# Shaping a minibinder for a DUF2007 domain-containing protein

The target is a DUF2007 domain-containing protein from the TACK group.

Target sequence: MEVILYVKRENAEKLRNILLKDEVVSKANVIFKDAETMDKEGFYIRVMGDEEQCKKAIELSKDLAEEVTGEEREKILEIMRKEDEEMLSGFSGVFR

Starting binder sequence: SRRRELALEFLRLYRQAKSNMPEMSGFWEELFRELQAAGGNAPRIQRLEQKAERRLRQATEQQEARFLRTAIRILAELRQQ

This is the structural model for those sequences.
């Protein structure tokens, strides 16, 4: 399960500390991506985990960030997937 | 494939560590690049495990220790592939 959040640069460090110090959310995979990829200032945050982790990430962030949904969410996920594939192609050896 | 799944898991950890502890990004960048170059070479992966273990013994923050323990687990599984 995954959730995408958007945070303005001025709030990013505060939100990072909140999410990564929380006992529940910190066990999920939390990645910050510069929103420049979508011509926006600030960051997208992908939280990958179970339902409890994702729900808590939304609750903890509601005063600092917005949940990204719909086509914008899917576009960001596809961009991140393509970046992962590019970096994986740099591994020596065969992954087939 | 299990190897690809582990590599992806390590990549996600690497991005998270760099994002969350940018002052330590040099260590994580070196570790990731060395893993990319090592591929399936078990002795080289074992050296990376040992490097991460040595860093873990020096870690003063719980967040860094958590990331390093996760890295060690993934590297150990990759070594066994």
């Amino acid at each position: 399960m995954e959730v995408i959040l958007y945070v303005k640069r001025e709030n990013a460090e505060k939100l990072r500390n909140i999410l990564l110090k929380d006992e529940v959310v910190s066990k999920a995979n939390v990645i910050f991506k510069d929103a420049e990829t979508m011509d926006k200032e600030g960051f997208y945050i992908r939280v990958m985990g179970d339902e409890e982790q994702c729900k808590k990430a939304i609750e903890l962030s509601k005063d600092l960030a917005e949940e990204v949904t719909g086509e914008e969410r899917e576009k960001i996920l596809e961009i991140m997937r393509k970046e992962d594939e590019e970096m994986l192609s740099g591994f020596s050896g065969v992954f087939r | 494939s299990r190897r690809r799944e582990l590599a992806l898991e390590f990549l996600r950890l690497y991005r998270q560590a760099k994002s969350n502890m940018p002052e330590m990004s040099g260590f994580w960048e070196e570790l990731f690049r060395e893993l990319q170059a090592a591929g399936g070479n078990a002795p080289r992966i074992q050296r990376l495990e040992q490097k991460a273990e040595r860093r873990l013994r020096q870690a003063t923050e719980q967040q860094e220790a958590r990331f390093l323990r996760t890295a060690i687990r993934i590297l150990a599984e990759l070594r066994q592939q």

All structures here are predicted, and every effect on binding is computed from them rather than measured.

## The first helix and its surroundings

Q: What does A to I at position 7, in the binder's first helix, do?

A: Predicted binding is about the same, so the starting design stays. Alanine lies against the target's F91 and F95, and isoleucine also reaches target L88. The larger hydrophobic side chain seems to fit without adding much.

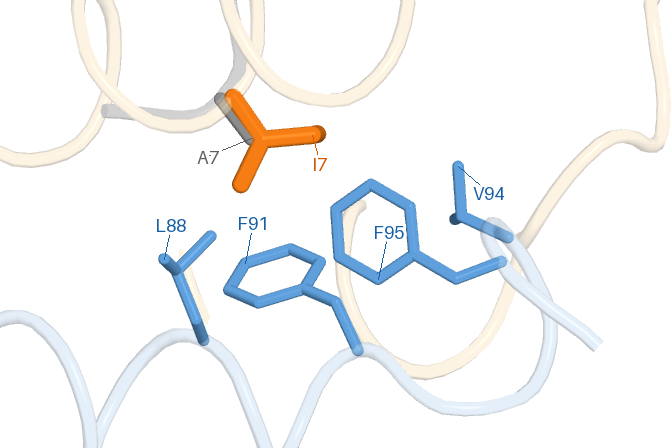
A to I at position 7, with the old side chain gray, the new one orange, and target L88, F91, V94 and F95 blue. In every panel, a dashed line is a polar contact in that particular model; the description keeps to bonds found in a majority of the models.

Q: How does L to Y at position 11, a turn further along, fare?

A: It scores below the starting design and is dropped. Leucine rests against target D84, M87 and L88, whereas with tyrosine the binder cannot be placed reliably. The ring may be too bulky for this site.

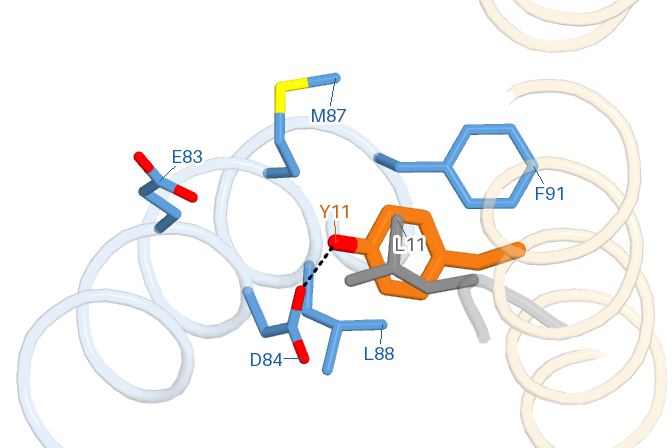
L to Y at position 11, with target D84, M87, L88 and F91.

Q: What about R to V at position 3, near the start of that helix?

A: The design scores level with the start and is not kept. Arginine's hydrogen bond to the backbone of target V94 disappears, while contact with target F95 remains. That bond appears dispensable.

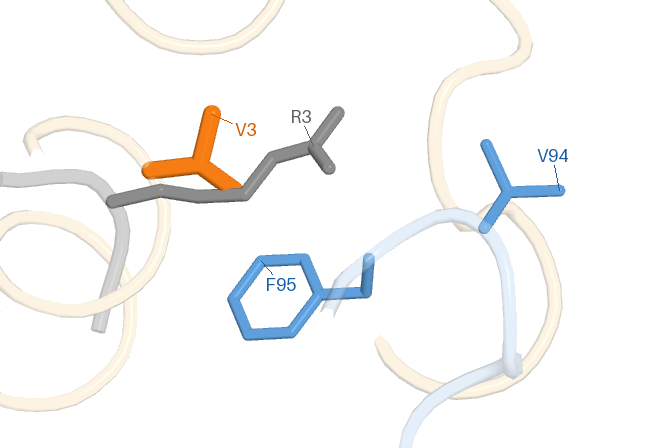
R to V at position 3, with target V94 and F95.

Q: Does A to Q at position 37, in the second helix, change anything?

A: It is expected to make little difference, and alanine stays. Neither side chain holds a steady contact with the target.

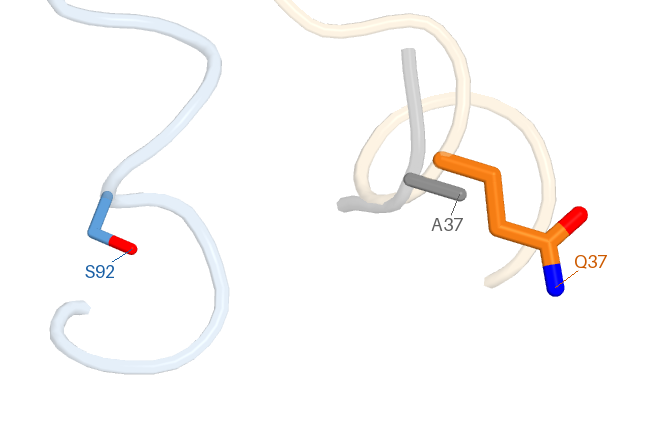
A to Q at position 37, with target S92.

Q: What follows from S to L at position 1, at the binder's N-terminal tip?

A: Predicted binding is weaker, so serine stays. Serine only grazes target F95, and the leucine design has no dependable modelled placement. The contacts do not explain the loss.

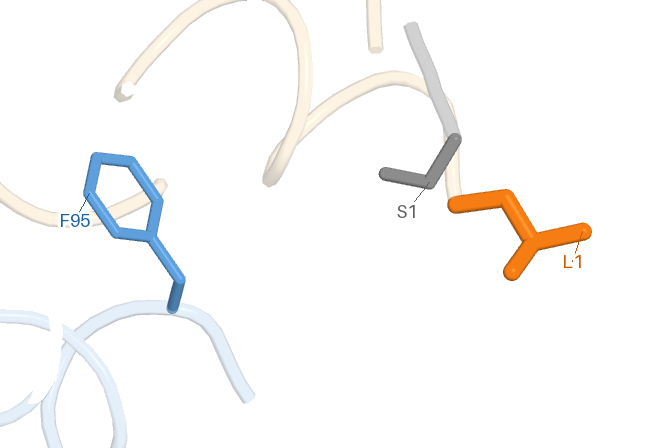
S to L at position 1, with target F95.

## The target's strand and its C-terminal stretch

Q: How does Q to S at position 16, late in the first helix, compare with the start?

A: It is predicted to bind far more tightly and becomes the best design so far. Glutamine hydrogen-bonds to target N29 and leans on N29 and V30 in a target strand. Serine instead bonds to the backbone of V30. Elsewhere, binder R12 gains a salt bridge with target D84, and binder R15 a hydrogen bond to the backbone of target M80. The shorter side chain may let the helix settle where these arginines pair better.

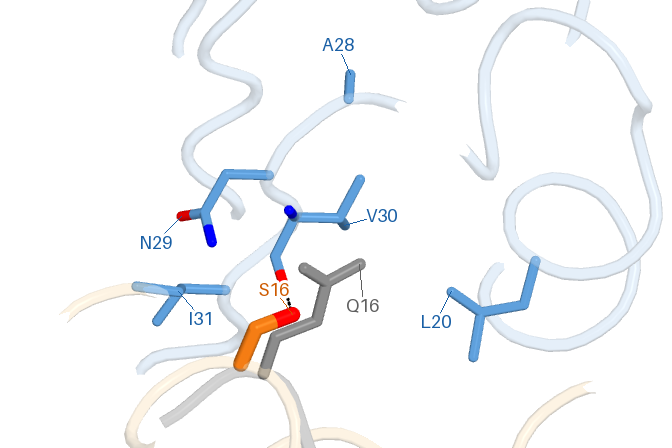
Q to S at position 16, with target N29, V30 and I31.

Q: With binder S16 in place, what does R to L at position 3 do?

A: It scores above the best design so far and is carried forward. Both side chains touch target V94 and F95 here, and binder F67 gains a contact with target L20. Leucine plausibly suits the hydrophobic patch, but the unchanged local contacts leave the cause uncertain.

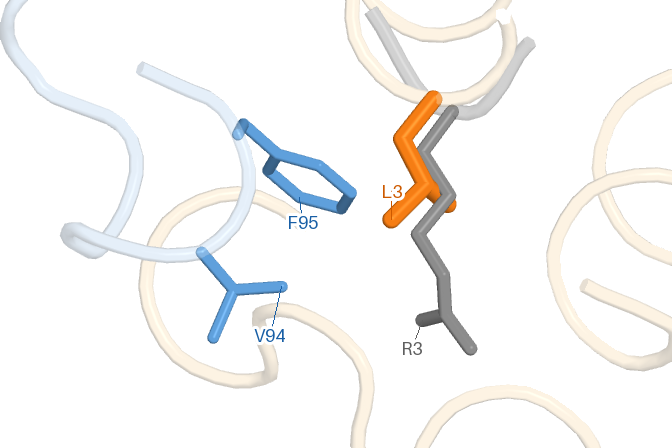
R to L at position 3, with target V94 and F95.

Q: What is the effect of G to S at position 39, in the loop after the second helix?

A: The mutation is expected to hurt and is dropped. Glycine just brushes target S92 and F95, while serine meets target F91. Binder R66 and F67 lose their contacts with target L20, as does binder R4 with target L88. Glycine allows unusual backbone angles, so replacing it may shift how the binder sits.

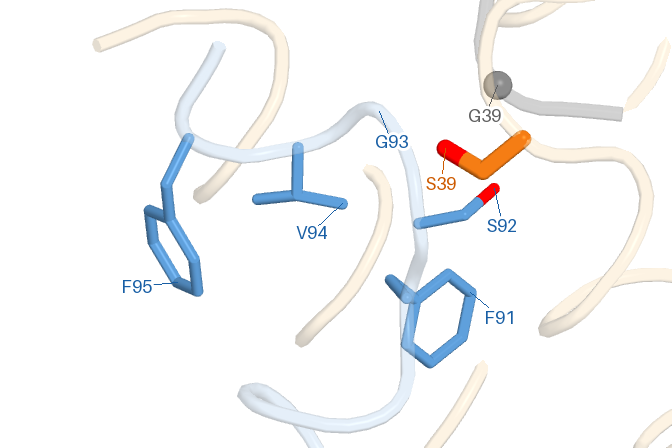
G to S at position 39, with target F91, S92 and F95.

Q: How does R to K at position 15, in the first helix, fare?

A: This design is predicted to bind more weakly, so arginine stays. Both residues touch target I31 and M87 and form a salt bridge with target D84. Lysine, however, lacks the bridge to target E83 and the hydrogen bond to the backbone of target M80, and binder R12 loses its own bridge to D84. Arginine's broad, forked tip probably serves several partners in a way that lysine's amine cannot.

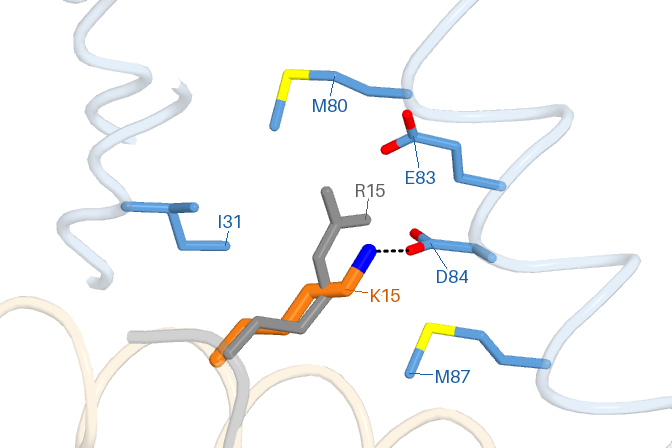
R to K at position 15, with target I31, M80, E83, D84 and M87.

Q: What does A to M at position 38, in the second helix, do?

A: Predicted binding is essentially unchanged, and the mutation is left out. Despite its length, methionine finds no lasting target contact, just like alanine.

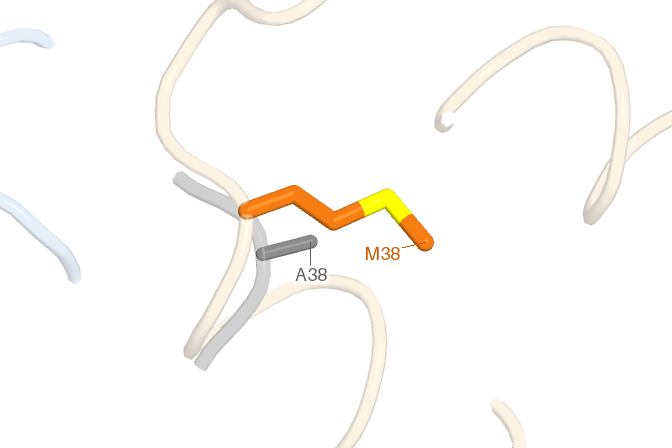
A to M at position 38, with no target residue near enough to draw.

## Around the target's D84 to F91 segment

Q: What happens with A to S at position 7?

A: It scores below the best design so far and is discarded. Alanine sits against target F91 and F95, while serine only skims target L88 and F91. Given that isoleucine is tolerated in the starting design, the likely problem is a polar hydroxyl in oily surroundings.

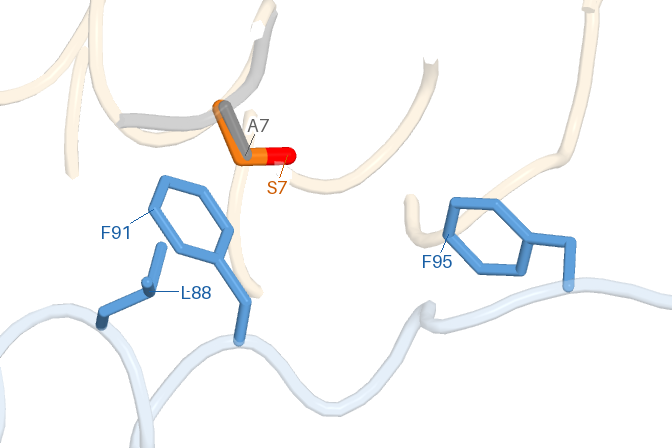
A to S at position 7, with target L88, F91 and F95.

Q: And L to V at position 11?

A: Predicted binding is stronger, and V11 joins L3 and S16 in the best design so far. Leucine at this stage touches target D84 and M87. Valine keeps those and adds target L88 and F91, while binder R4 gains a backbone hydrogen bond with target F95. A smaller residue meeting more of the target suggests that the surfaces can nest more closely.

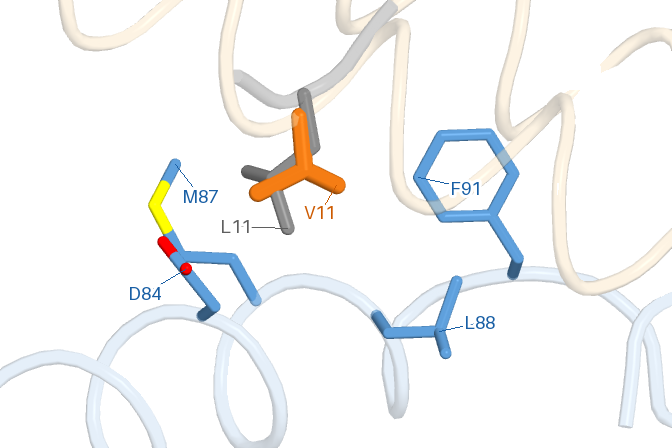
L to V at position 11, with target D84, M87, L88 and F91.

Q: What comes of A to Y at position 17, in the first helix?

A: The design scores about the same, so alanine remains. Although next to binder S16, this position makes no steady target contact with either side chain.

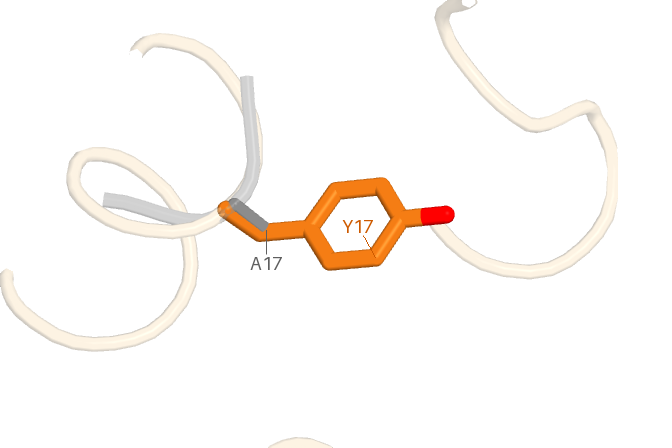
A to Y at position 17, with no target residue near enough to draw.

Q: How does V to F at position 11 fare?

A: It is predicted to bind far more weakly, and valine stays. Valine nestles among target D84, M87, L88 and F91, but phenylalanine yields no trustworthy model of the complex. Taken with tyrosine and leucine, this points to a size limit, since even a wholly nonpolar ring is disfavored.

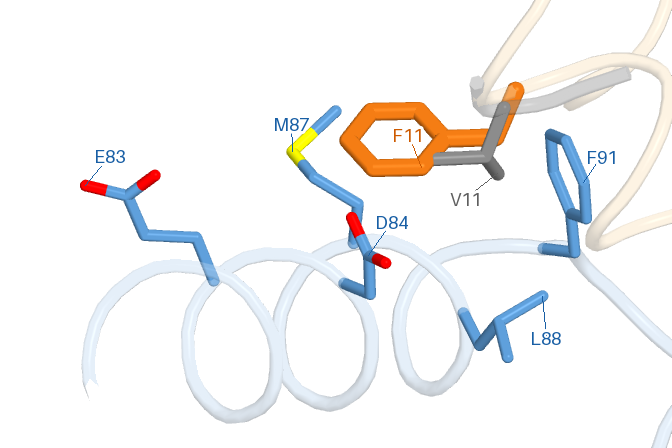
V to F at position 11, with target D84, M87, L88 and F91.

Q: What does R to E at position 12, the next residue along, do?

A: It scores far below the best design so far and is dropped. Arginine lies near the like-charged target R46, but also touches target M48 and forms a salt bridge with target D84. Glutamate keeps the backbone hydrogen bond to target N29, loses the M48 contact and puts a negative charge beside D84. Binder R4 also loses hold of target F95 and R96. Repulsion from D84 probably outweighs any relief near R46.

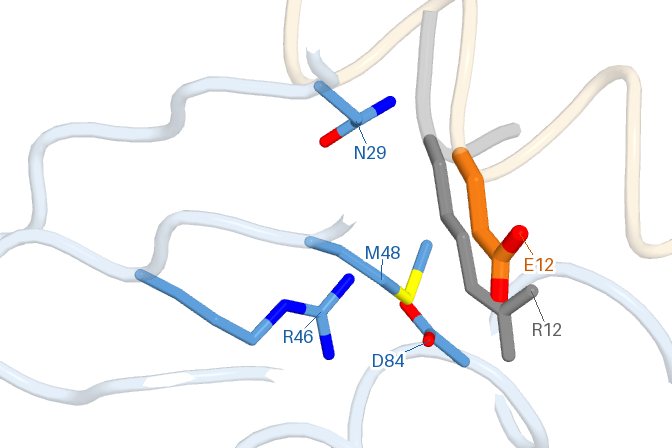
R to E at position 12, with target N29, R46, M48 and D84.

## The edge at the target's V94 and F95

Q: What is the effect of L to M at position 3?

A: It is expected to neither help nor hurt, so leucine stays. Leucine now touches only target F95. Methionine reaches target V94 as well, with no evident benefit.

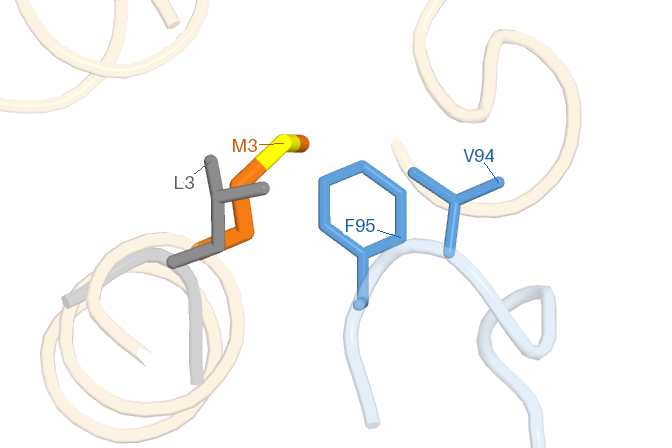
L to M at position 3, with target V94 and F95.

Q: What about L to R at position 3, which restores the starting residue?

A: Predicted binding is about the same, and leucine is retained. Arginine contacts target V94 and F95, while binder R4 stops resting against F95. Leucine's earlier advantage does not recur with binder V11 present, so it may depend on the rest of the interface.

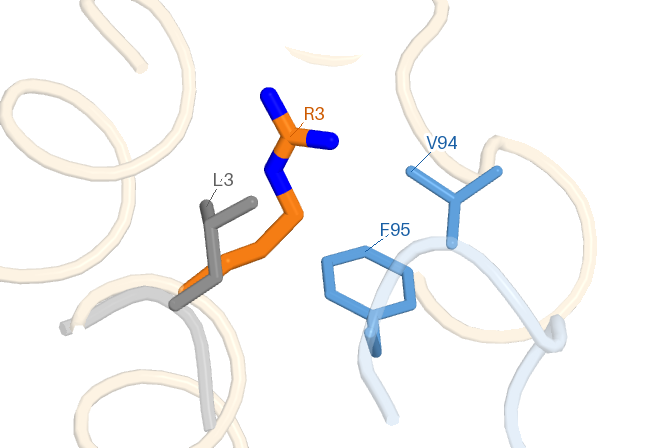
L to R at position 3, with target V94 and F95.

## The whole interface

The best design overall carries R to L at position 3, L to V at position 11 and Q to S at position 16. It scores far above the start, and its interface is predicted with confidence.

Final binder sequence: SRLRELALEFVRLYRSAKSNMPEMSGFWEELFRELQAAGGNAPRIQRLEQKAERRLRQATEQQEARFLRTAIRILAELRQQ

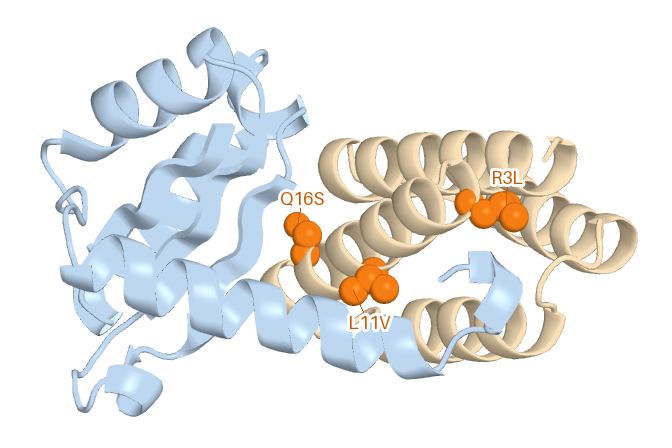
The final complex, with the target pale blue, the binder pale orange, and side chains that differ from the start as orange spheres.

The predictions favor a binder whose first helix carries most of the interface, combining compact side chains with well-placed arginines. Position 7 suits a nonpolar residue against target F91 and F95, and alanine is enough. Position 11 does best with the small hydrophobic valine among target M87, L88 and F91. At position 16, a short serine that bonds to the backbone of target V30 is strongly preferred to glutamine. Arginine is favored at positions 12 and 15, both pairing with target D84 and the latter also with target E83.

Binder F32, L35 and Q36 add contacts around target F91, though their importance is untested. Position 3 is permissive, with leucine a reasonable choice, and the mutations at positions 17, 37 and 38 have little computed effect. The predictions argue against aromatic rings at position 11, serine at 7, a negative charge at 12, lysine at 15, leucine at 1, and serine in place of the loop glycine at 39.